Student: The target is the type II cytosine specific methyltransferase domain protein from Helicobacter pylori.

Target sequence: MPIISKNKPYSFIKNLEFYTIKRIKDMGSHPSQDHLNELLELFKQDLSIDLKREIASSIGRQLDDDIIYNFLKQESFKEHYMEVVYQFLRTALYKSKDMRFAKSCDDLLQYYQNENMQKMKQYYDYRHTKKPPLKIIVIKNLLY

Starting binder: MKKGIKLTDDEMNVLFFAYLFGDTREEIHNNIKEAAEITAIQRGWTEEEKQRMVERLQSVADLVIEALEQ

Folding the sequences together gives this model.
Amino acid sequence: MPIISKNKPYSFIKNLEFYTIKRIKDMGSHPSQDHLNELLELFKQDLSIDLKREIASSIGRQLDDDIIYNFLKQESFKEHYMEVVYQFLRTALYKSKDMRFAKSCDDLLQYYQNENMQKMKQYYDYRHTKKPPLKIIVIKNLLY
Amino acid sequence: MKKGIKLTDDEMNVLFFAYLFGDTREEIHNNIKEAAEITAIQRGWTEEEKQRMVERLQSVADLVIEALEQ
């Protein structure tokens, strides 16, 4: 029997997810085409939202912006994945100046007008315009 | 209160990422680790160089948190 039961005891499910999360994080820390392909296949499986969130974060750390952007386009408007898209996109916005990720932020903000999308818009605007937002000004005044 | 601490552009980007996407000290500290991991890959840093950046920026973040709570 490939998978005996989806109603396994809490400890079994927790241990499996913990083990898988460690592997997923390691793949994100060591980007490669093989790891990217593995992460994309893993994301297709019926997994918990916590695992999907970690997989998306690790995909966003990979180096092939074309494949990463195509993944984002496929997943951006699937309602149950909004937290997954958030983790992915904030990593991609930090890693890359590819304008396609900035456009994705604008498109998602029009669709999901929530605090997380507004944070990503603020981050993109800072990276793009170099105009410091209030939070940066306060930090500089405290440190400098 | 000014501390005389100057940050590089990379360090400021990490700190802003950490504060923008974090609401608690633990979230801010974890965000610093995440951003430093990405930066280490981009810059080709050793594990030691990455860890020094993490420790320095977590200390700086704690100073900012303490100052804002006054």
């Amino acid at each position: 029997m490939p998978i005996i039961s989806k109603n396994k005891p809490y400890s079994f499910i927790k241990n499996l997810e913990f083990y898988t999360i460690k592997r997923i994080k390691d793949m994100g820390s060591h980007p490669s085409q093989d790891h990217l392909n593995e992460l994309l296949e893993l994301f297709k499986q019926d997994l918990s939202i916590d695992l999907k969130r970690e997989i998306a974060s690790s995909i966003g750390r990979q180096l092939d912006d074309d494949i990463i952007y195509n993944f984002l386009k496929q997943e951006s408007f699937k309602e149950h994945y909004m937290e997954v898209v958030y983790q992915f996109l904030r990593t991609a916005l930090y890693k890359s100046k590819d304008m396609r990720f900035a456009k994705s932020c604008d498109d998602l903000l029009q669709y999901y007008q929530n605090e997380n999308m507004q944070k990503m818009k603020q981050y993109y605007d800072y990276r793009h315009t170099k105009k410091p937002p209030l939070k940066i000004i306060v930090i500089k005044n405290l440190l400098y | 209160m000014k501390k005389g601490i100057k940050l590089t552009d990379d360090e400021m980007n990490v700190l802003f990422f950490a504060y923008l996407f974090g609401d608690t000290r633990e979230e801010i500290h974890n965000n610093i680790k995440e951003a430093a991991e990405i930066t280490a890959i981009q810059r080709g840093w050793t594990e030691e160089e990455k860890q020094r950046m993490v420790e320095r920026l977590q200390s700086v973040a704690d100073l900012v948190i303490e100052a804002l709570e006054q």

Tutor: The complexes are models, and every binding outcome is predicted from them rather than measured.

Student: What does I38K do in the binder's second helix?

Tutor: Predicted affinity falls sharply. I38 lies against target R61, Y94 and K95, whereas the lysine variant has no reliable placement. An aromatic ring and the hydrocarbon stems of basic side chains can accommodate isoleucine, but probably not another positive charge. The starting design remains the incumbent.

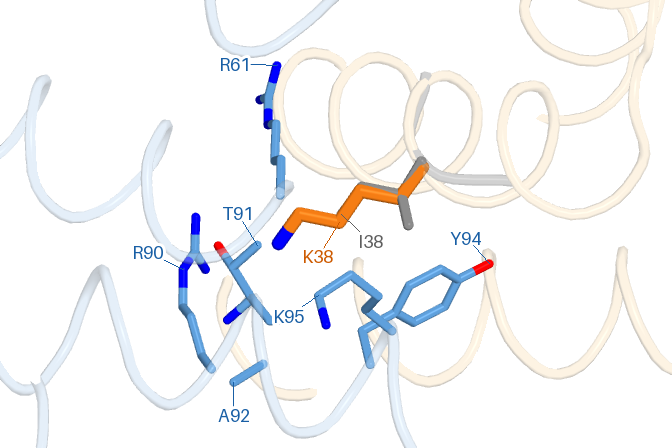
I38K is overlaid on the earlier pose near target R61, Y94 and K95, with the old side chain gray, the new one orange and target residues blue. In every panel, a dashed line is a polar contact in that particular model; the description keeps to bonds found in a majority of the models.

Student: And A35P, in the same helix?

Tutor: Predicted binding is essentially unchanged. Proline touches target Y94 as alanine does. It often strains a helix, but here contacts are both gained and lost elsewhere, with no evident net cost. A35 stays.

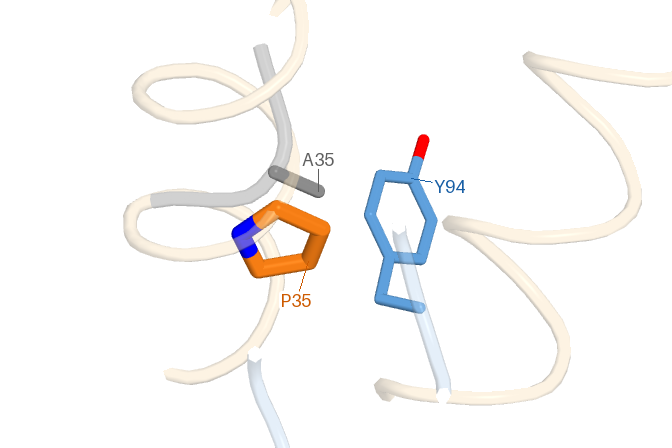
A35P is shown beside target Y94.

Student: What about L20I in the first helix?

Tutor: This variant is predicted to bind much more tightly and becomes the incumbent. Leucine meets target K119, Q122 and Y123; isoleucine keeps Y123 and reaches P133 and I136 instead. Branching closer to the backbone may fit this nonpolar patch better. The backbone of binder G22 also gains a hydrogen bond to target K135.

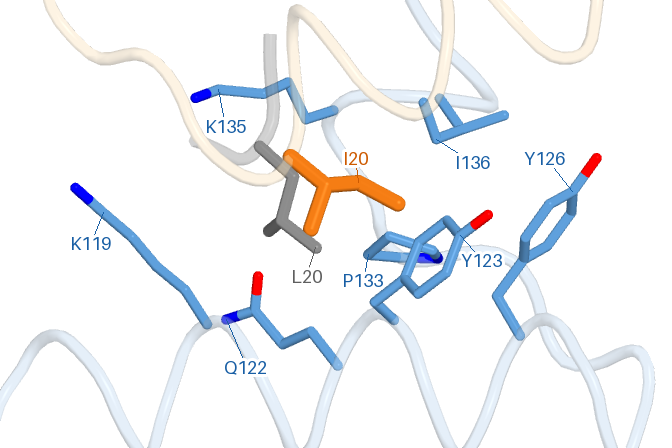
L20I appears among target K119, Q122, Y123, P133 and I136.

Student: How does K3L+F16A+E37D fare?

Tutor: Predicted affinity rises, and all three substitutions carry forward. In the binder's opening loop, K3 only grazes target L142 and L143, while leucine rests on both and forms a backbone hydrogen bond with L142. In the first helix, F16A retains target Y126 and I136 but gives up I139 and K140. In the second, E37D keeps the hydrogen bond to target S29 and adds a salt bridge to R61. The gains may outweigh the lost ring, though no substitution can be credited alone.

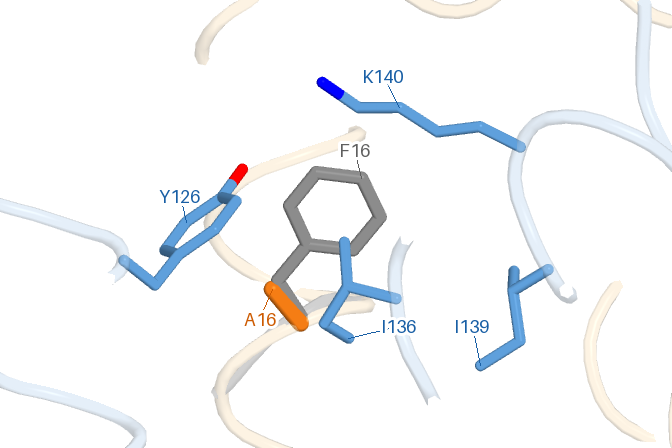
F16A is drawn with target Y126, I136, I139 and K140.

Student: What happens with I5L+N13F+Q42Y?

Tutor: Predicted binding is reduced, so the incumbent stands. I5L preserves the loop's packing and backbone hydrogen bond with target L143. In the first helix, N13F turns marginal contacts into packing against target Y126, R127 and K130. In the second, Q42Y loses a hydrogen bond to the backbone of target K95 and hardly reaches that residue. That loss could be the cost, but the effects are not separated.

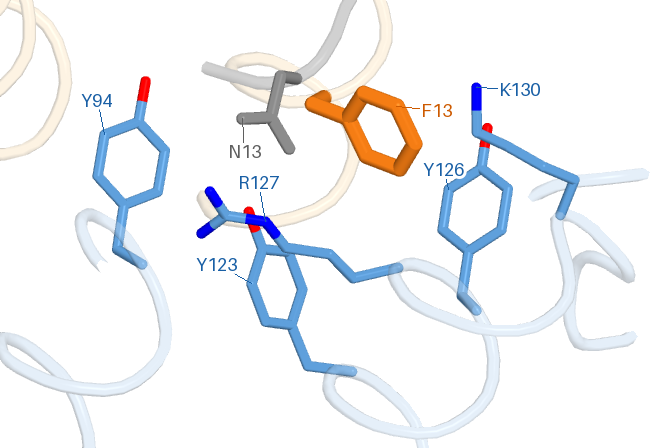
N13F is shown near target Y126, R127 and K130.

Student: And K2W+F21R+I38E?

Tutor: The combination is computed to be strongly unfavorable and is dropped. K2W keeps the loop's contact with target Y144. F21, in the first helix, nestles among target Y86, R90, K119, M120 and Y123, of which arginine retains only K119. I38E trades its packing for salt bridges with target R61 and R90, while binder F17 and N31 lose their hold on R90. The new charge pairs apparently cannot replace the lost nonpolar fit.

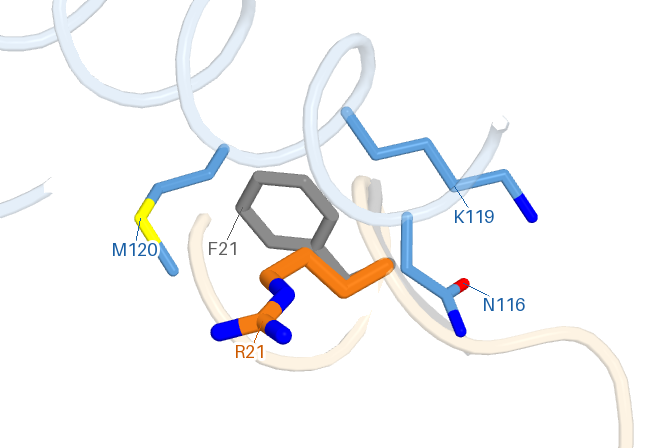
F21R is shown near target N116, K119 and M120, with the old binder overlaid on the new pose.

Student: Does A67V, in the third helix, matter?

Tutor: Predicted affinity stays about level. Either side chain touches target L142, and an added contact between binder M1 and that leucine brings no clear benefit. The incumbent keeps alanine.

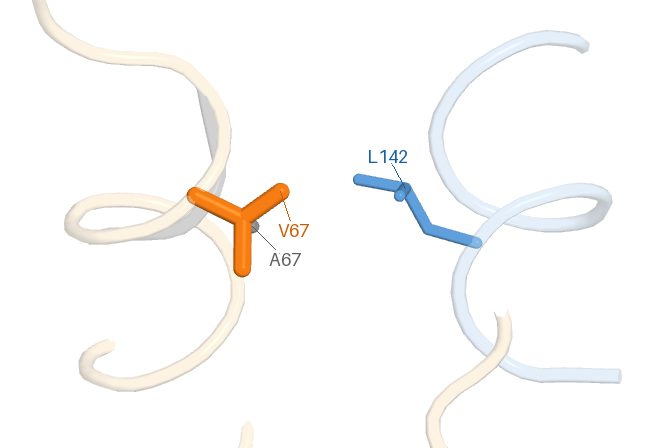
A67V appears next to target L142.

Student: What about D23Q, in the loop after the first helix?

Tutor: The variant is far less likely to bind, by the model. D23 forms a salt bridge with target K119, despite lying near the like-charged target E115. With glutamine, the model finds no dependable complex. This suggests the attraction to lysine matters more than relief from the neighboring acid, and D23 is retained.

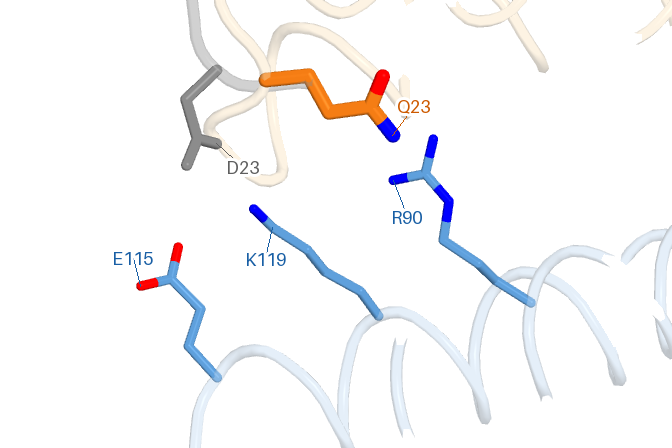
D23Q is superimposed on the earlier pose beside target R90, E115 and K119.

Student: And K2V in the opening loop?

Tutor: It is computed to be roughly neutral. Valine leans on target Y144 as lysine does, so that contact seems not to need a charge. The incumbent is unchanged.

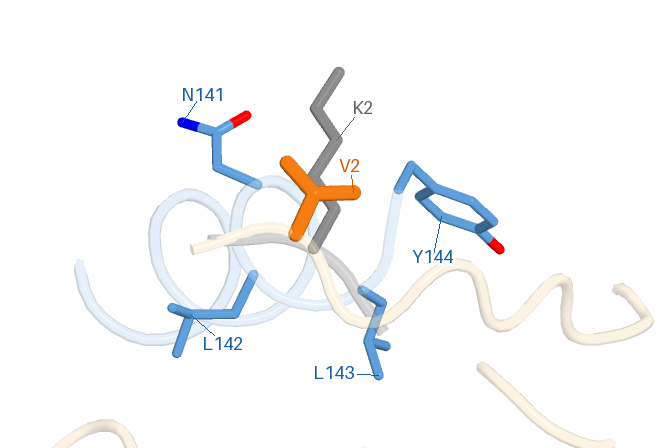
K2V is drawn with target N141, L142, L143 and Y144.

Student: How does A35V compare?

Tutor: Predicted binding is about the same, and A35 stays. Valine still meets target Y94, while binder N13 gains contacts with target Y94, Y126 and R127. Taken with the proline variant, this suggests that several compact side chains fit position 35.

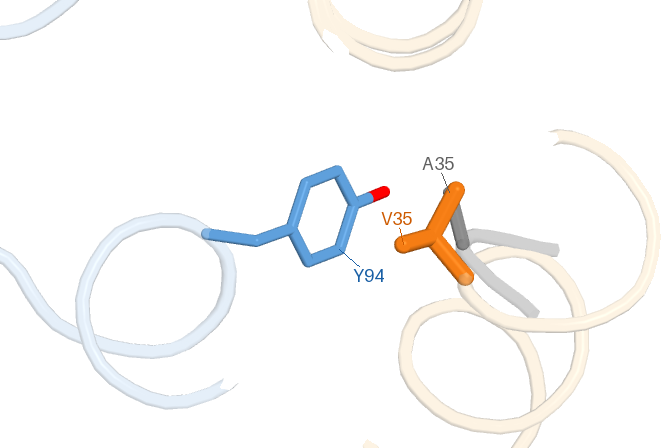
A35V is pictured with target Y94.

Student: What does F17V do in the first helix?

Tutor: Predicted affinity drops steeply, so F17 remains. Its ring lies against target R90, Y94 and Y123, surroundings that offer aromatic packing and possibly attraction between a cation and a ring. Valine is probably too short to span them, although its complex is too uncertain to assign contacts.

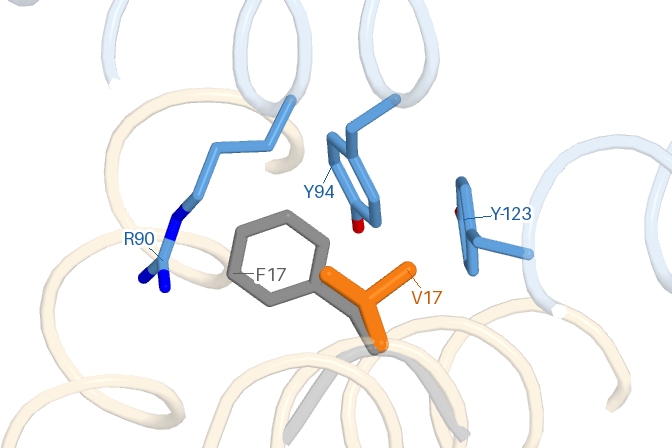
F17V is laid over the earlier pose among target R90, Y94 and Y123.

Student: And A67L?

Tutor: There is no appreciable change in predicted binding. Leucine keeps the contact with target L142, while binder V64 loses target I139. As with valine, extra bulk here seems to offer nothing, and the incumbent holds.

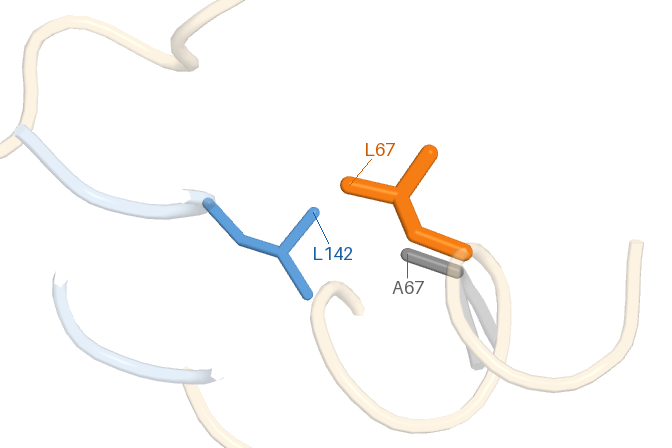
A67L is shown alongside target L142.

Student: What comes of F21E+I38Y+I41Q?

Tutor: This variant is predicted to bind much more weakly and is set aside. F21E leaves the patch around target M120 and Y123 without finding a stable partner. I38Y merely brushes target Y94. I41Q, also in the second helix, exchanges packing on target S29 and P31 for a glancing contact with R61. Binder E34 and T39 lose hydrogen bonds too. Disrupted packing on both helices is a plausible cause, with each substitution's share unknown.

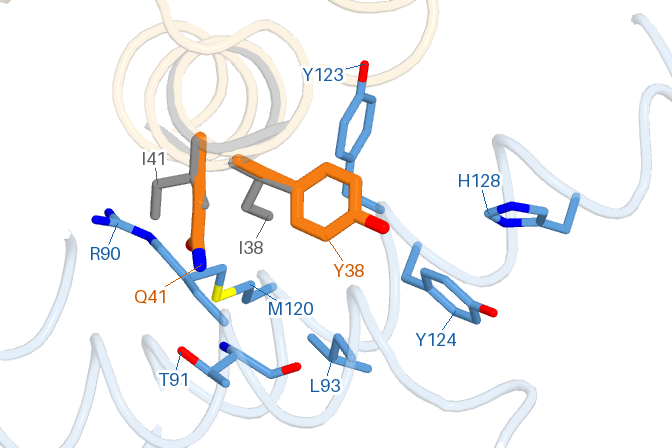
I38Y and I41Q are shown with target R90, T91, L93 and Y123, with the old binder superimposed on the new pose.

Student: How about L3F+M12W+L15V?

Tutor: Predicted binding is improved, making this the incumbent. L3F preserves packing on target L142 and L143 and the backbone hydrogen bond to L142. In the first helix, M12W extends contact from target K140 to I139 and L143 as well, while L15V leaves position 15 at the fringe, near target I139. Binder D23 also gains a salt bridge to target K135. The broad tryptophan ring may cover this largely nonpolar stretch better, but no variant isolates it.

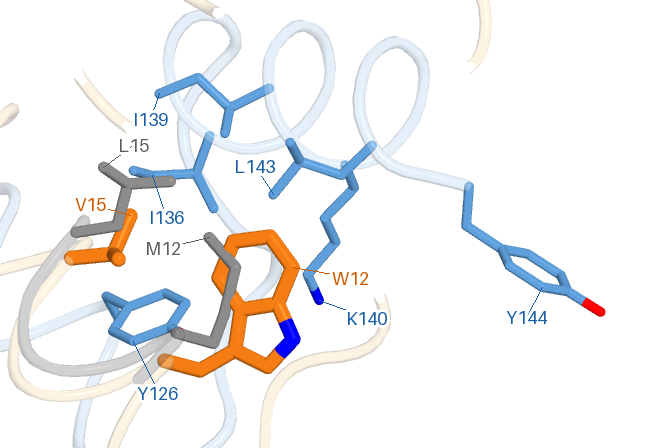
M12W and L15V appear with target I136, I139, K140 and L143.

Student: What is the effect of K2F?

Tutor: Predicted affinity falls, and K2 is kept. Phenylalanine leaves target Y144 for L142, where it packs and makes a backbone hydrogen bond. Farther away, binder D37 loses packing against target S29 and R61, while other contacts come and go. These mixed changes do not clearly explain the decline.

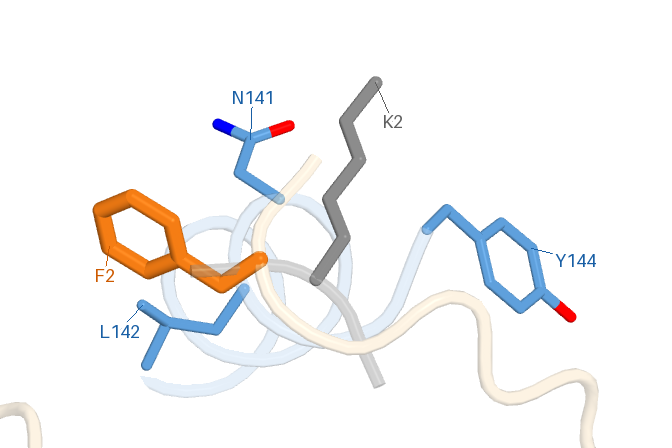
K2F is shown near target N141, L142 and Y144.

Student: And W12I+F17W+N31Y?

Tutor: By the model, it is much less likely to bind, so none of these is adopted. In the incumbent, W12 covers target I139, K140 and L143, F17 sits among target R90, Y94 and Y123, and N31 in the second helix hydrogen-bonds to that same arginine. The variant cannot be placed with confidence. Larger rings might crowd target R90, and isoleucine might cover less surface, but both ideas are conjecture.

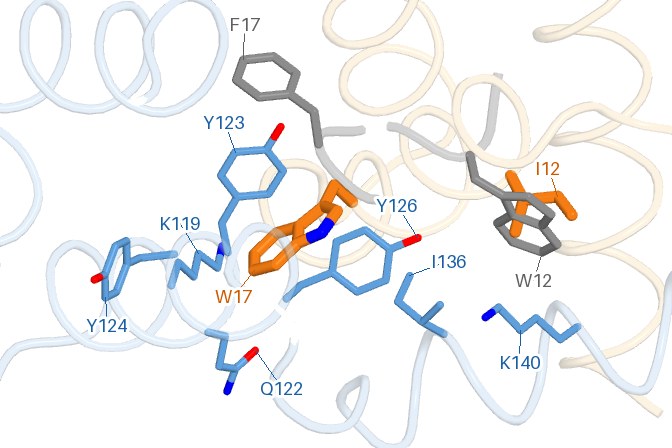
F17W and W12I are overlaid on the earlier pose with target Y123, Y126, I136 and K140.

Student: What about A16E+Y19R+F21Y, all in the first helix?

Tutor: Predicted binding is greatly reduced, and the incumbent stays. A16 touches target Y126; Y19 rests on target I139 and hydrogen-bonds through its backbone to K135; F21 contacts target R90, K119, M120 and Y123. No trustworthy arrangement emerges for the variant. Adding charges and a hydroxyl to this packing face may be costly, though the responsible substitution cannot be identified.

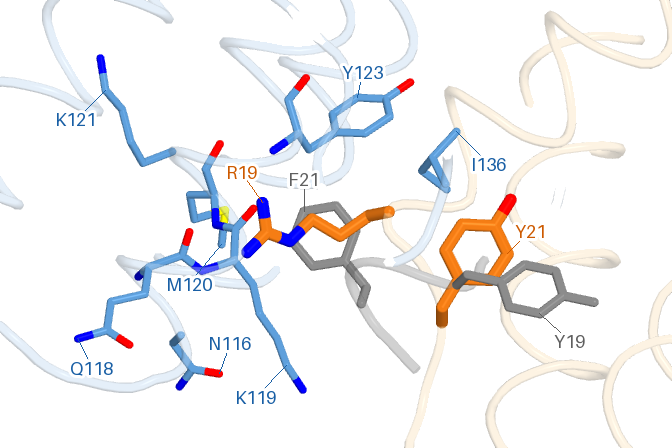
F21Y and Y19R are laid onto the earlier pose with target K119, M120, Y123 and I136.

Student: Which design ranks highest overall?

Tutor: It is the one carrying K3F+M12W+L15V+F16A+L20I+E37D relative to the start, and it is predicted to bind far more tightly than that design.

Its sequence is: MKFGIKLTDDEWNVVAFAYIFGDTREEIHNNIKEAADITAIQRGWTEEEKQRMVERLQSVADLVIEALEQ

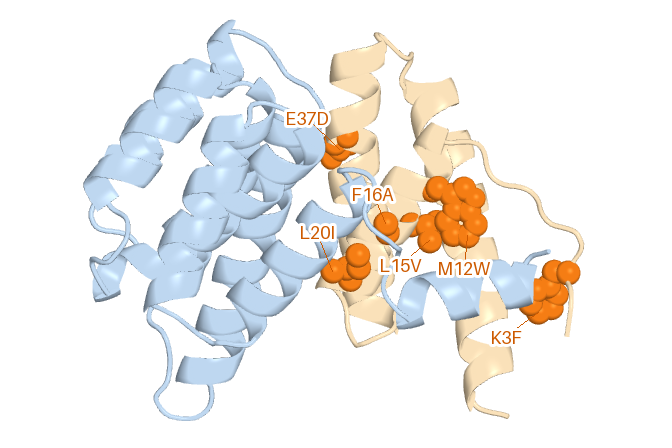
The whole final complex shows the target in pale blue and the binder in pale orange, with side chains that differ from the start as orange spheres.

Student: So what does this target want from a binder?

Tutor: The predictions favor a closely fitted nonpolar face on the first helix, with phenylalanines at 17 and 21 against the target surface around R90 and Y123. Isoleucine at 20, reaching target P133 and I136, is the only individually demonstrated gain in predicted affinity. On the second helix, they favor isoleucine at 38 against target R61, Y94 and K95.

Around that core, the models favor acids facing the target's basic residues, most clearly binder D23 near target K119 and K135. Binder E34 and D37 pair with target R90 and R61, respectively, though their separate contributions are unknown. Nonpolar F3 and W12 cover the target stretch from I139 to L143, aided by backbone hydrogen bonds from the opening loop, but their support comes only from combined substitutions.

The predictions argue against shrinking F17 to valine, neutralizing D23, or placing lysine at 38 or phenylalanine at 2. Charged or more polar replacements for F21 also look risky, though they appear only in combinations. Binder positions 35 and 67 tolerate the nonpolar alternatives tried, without a predicted gain.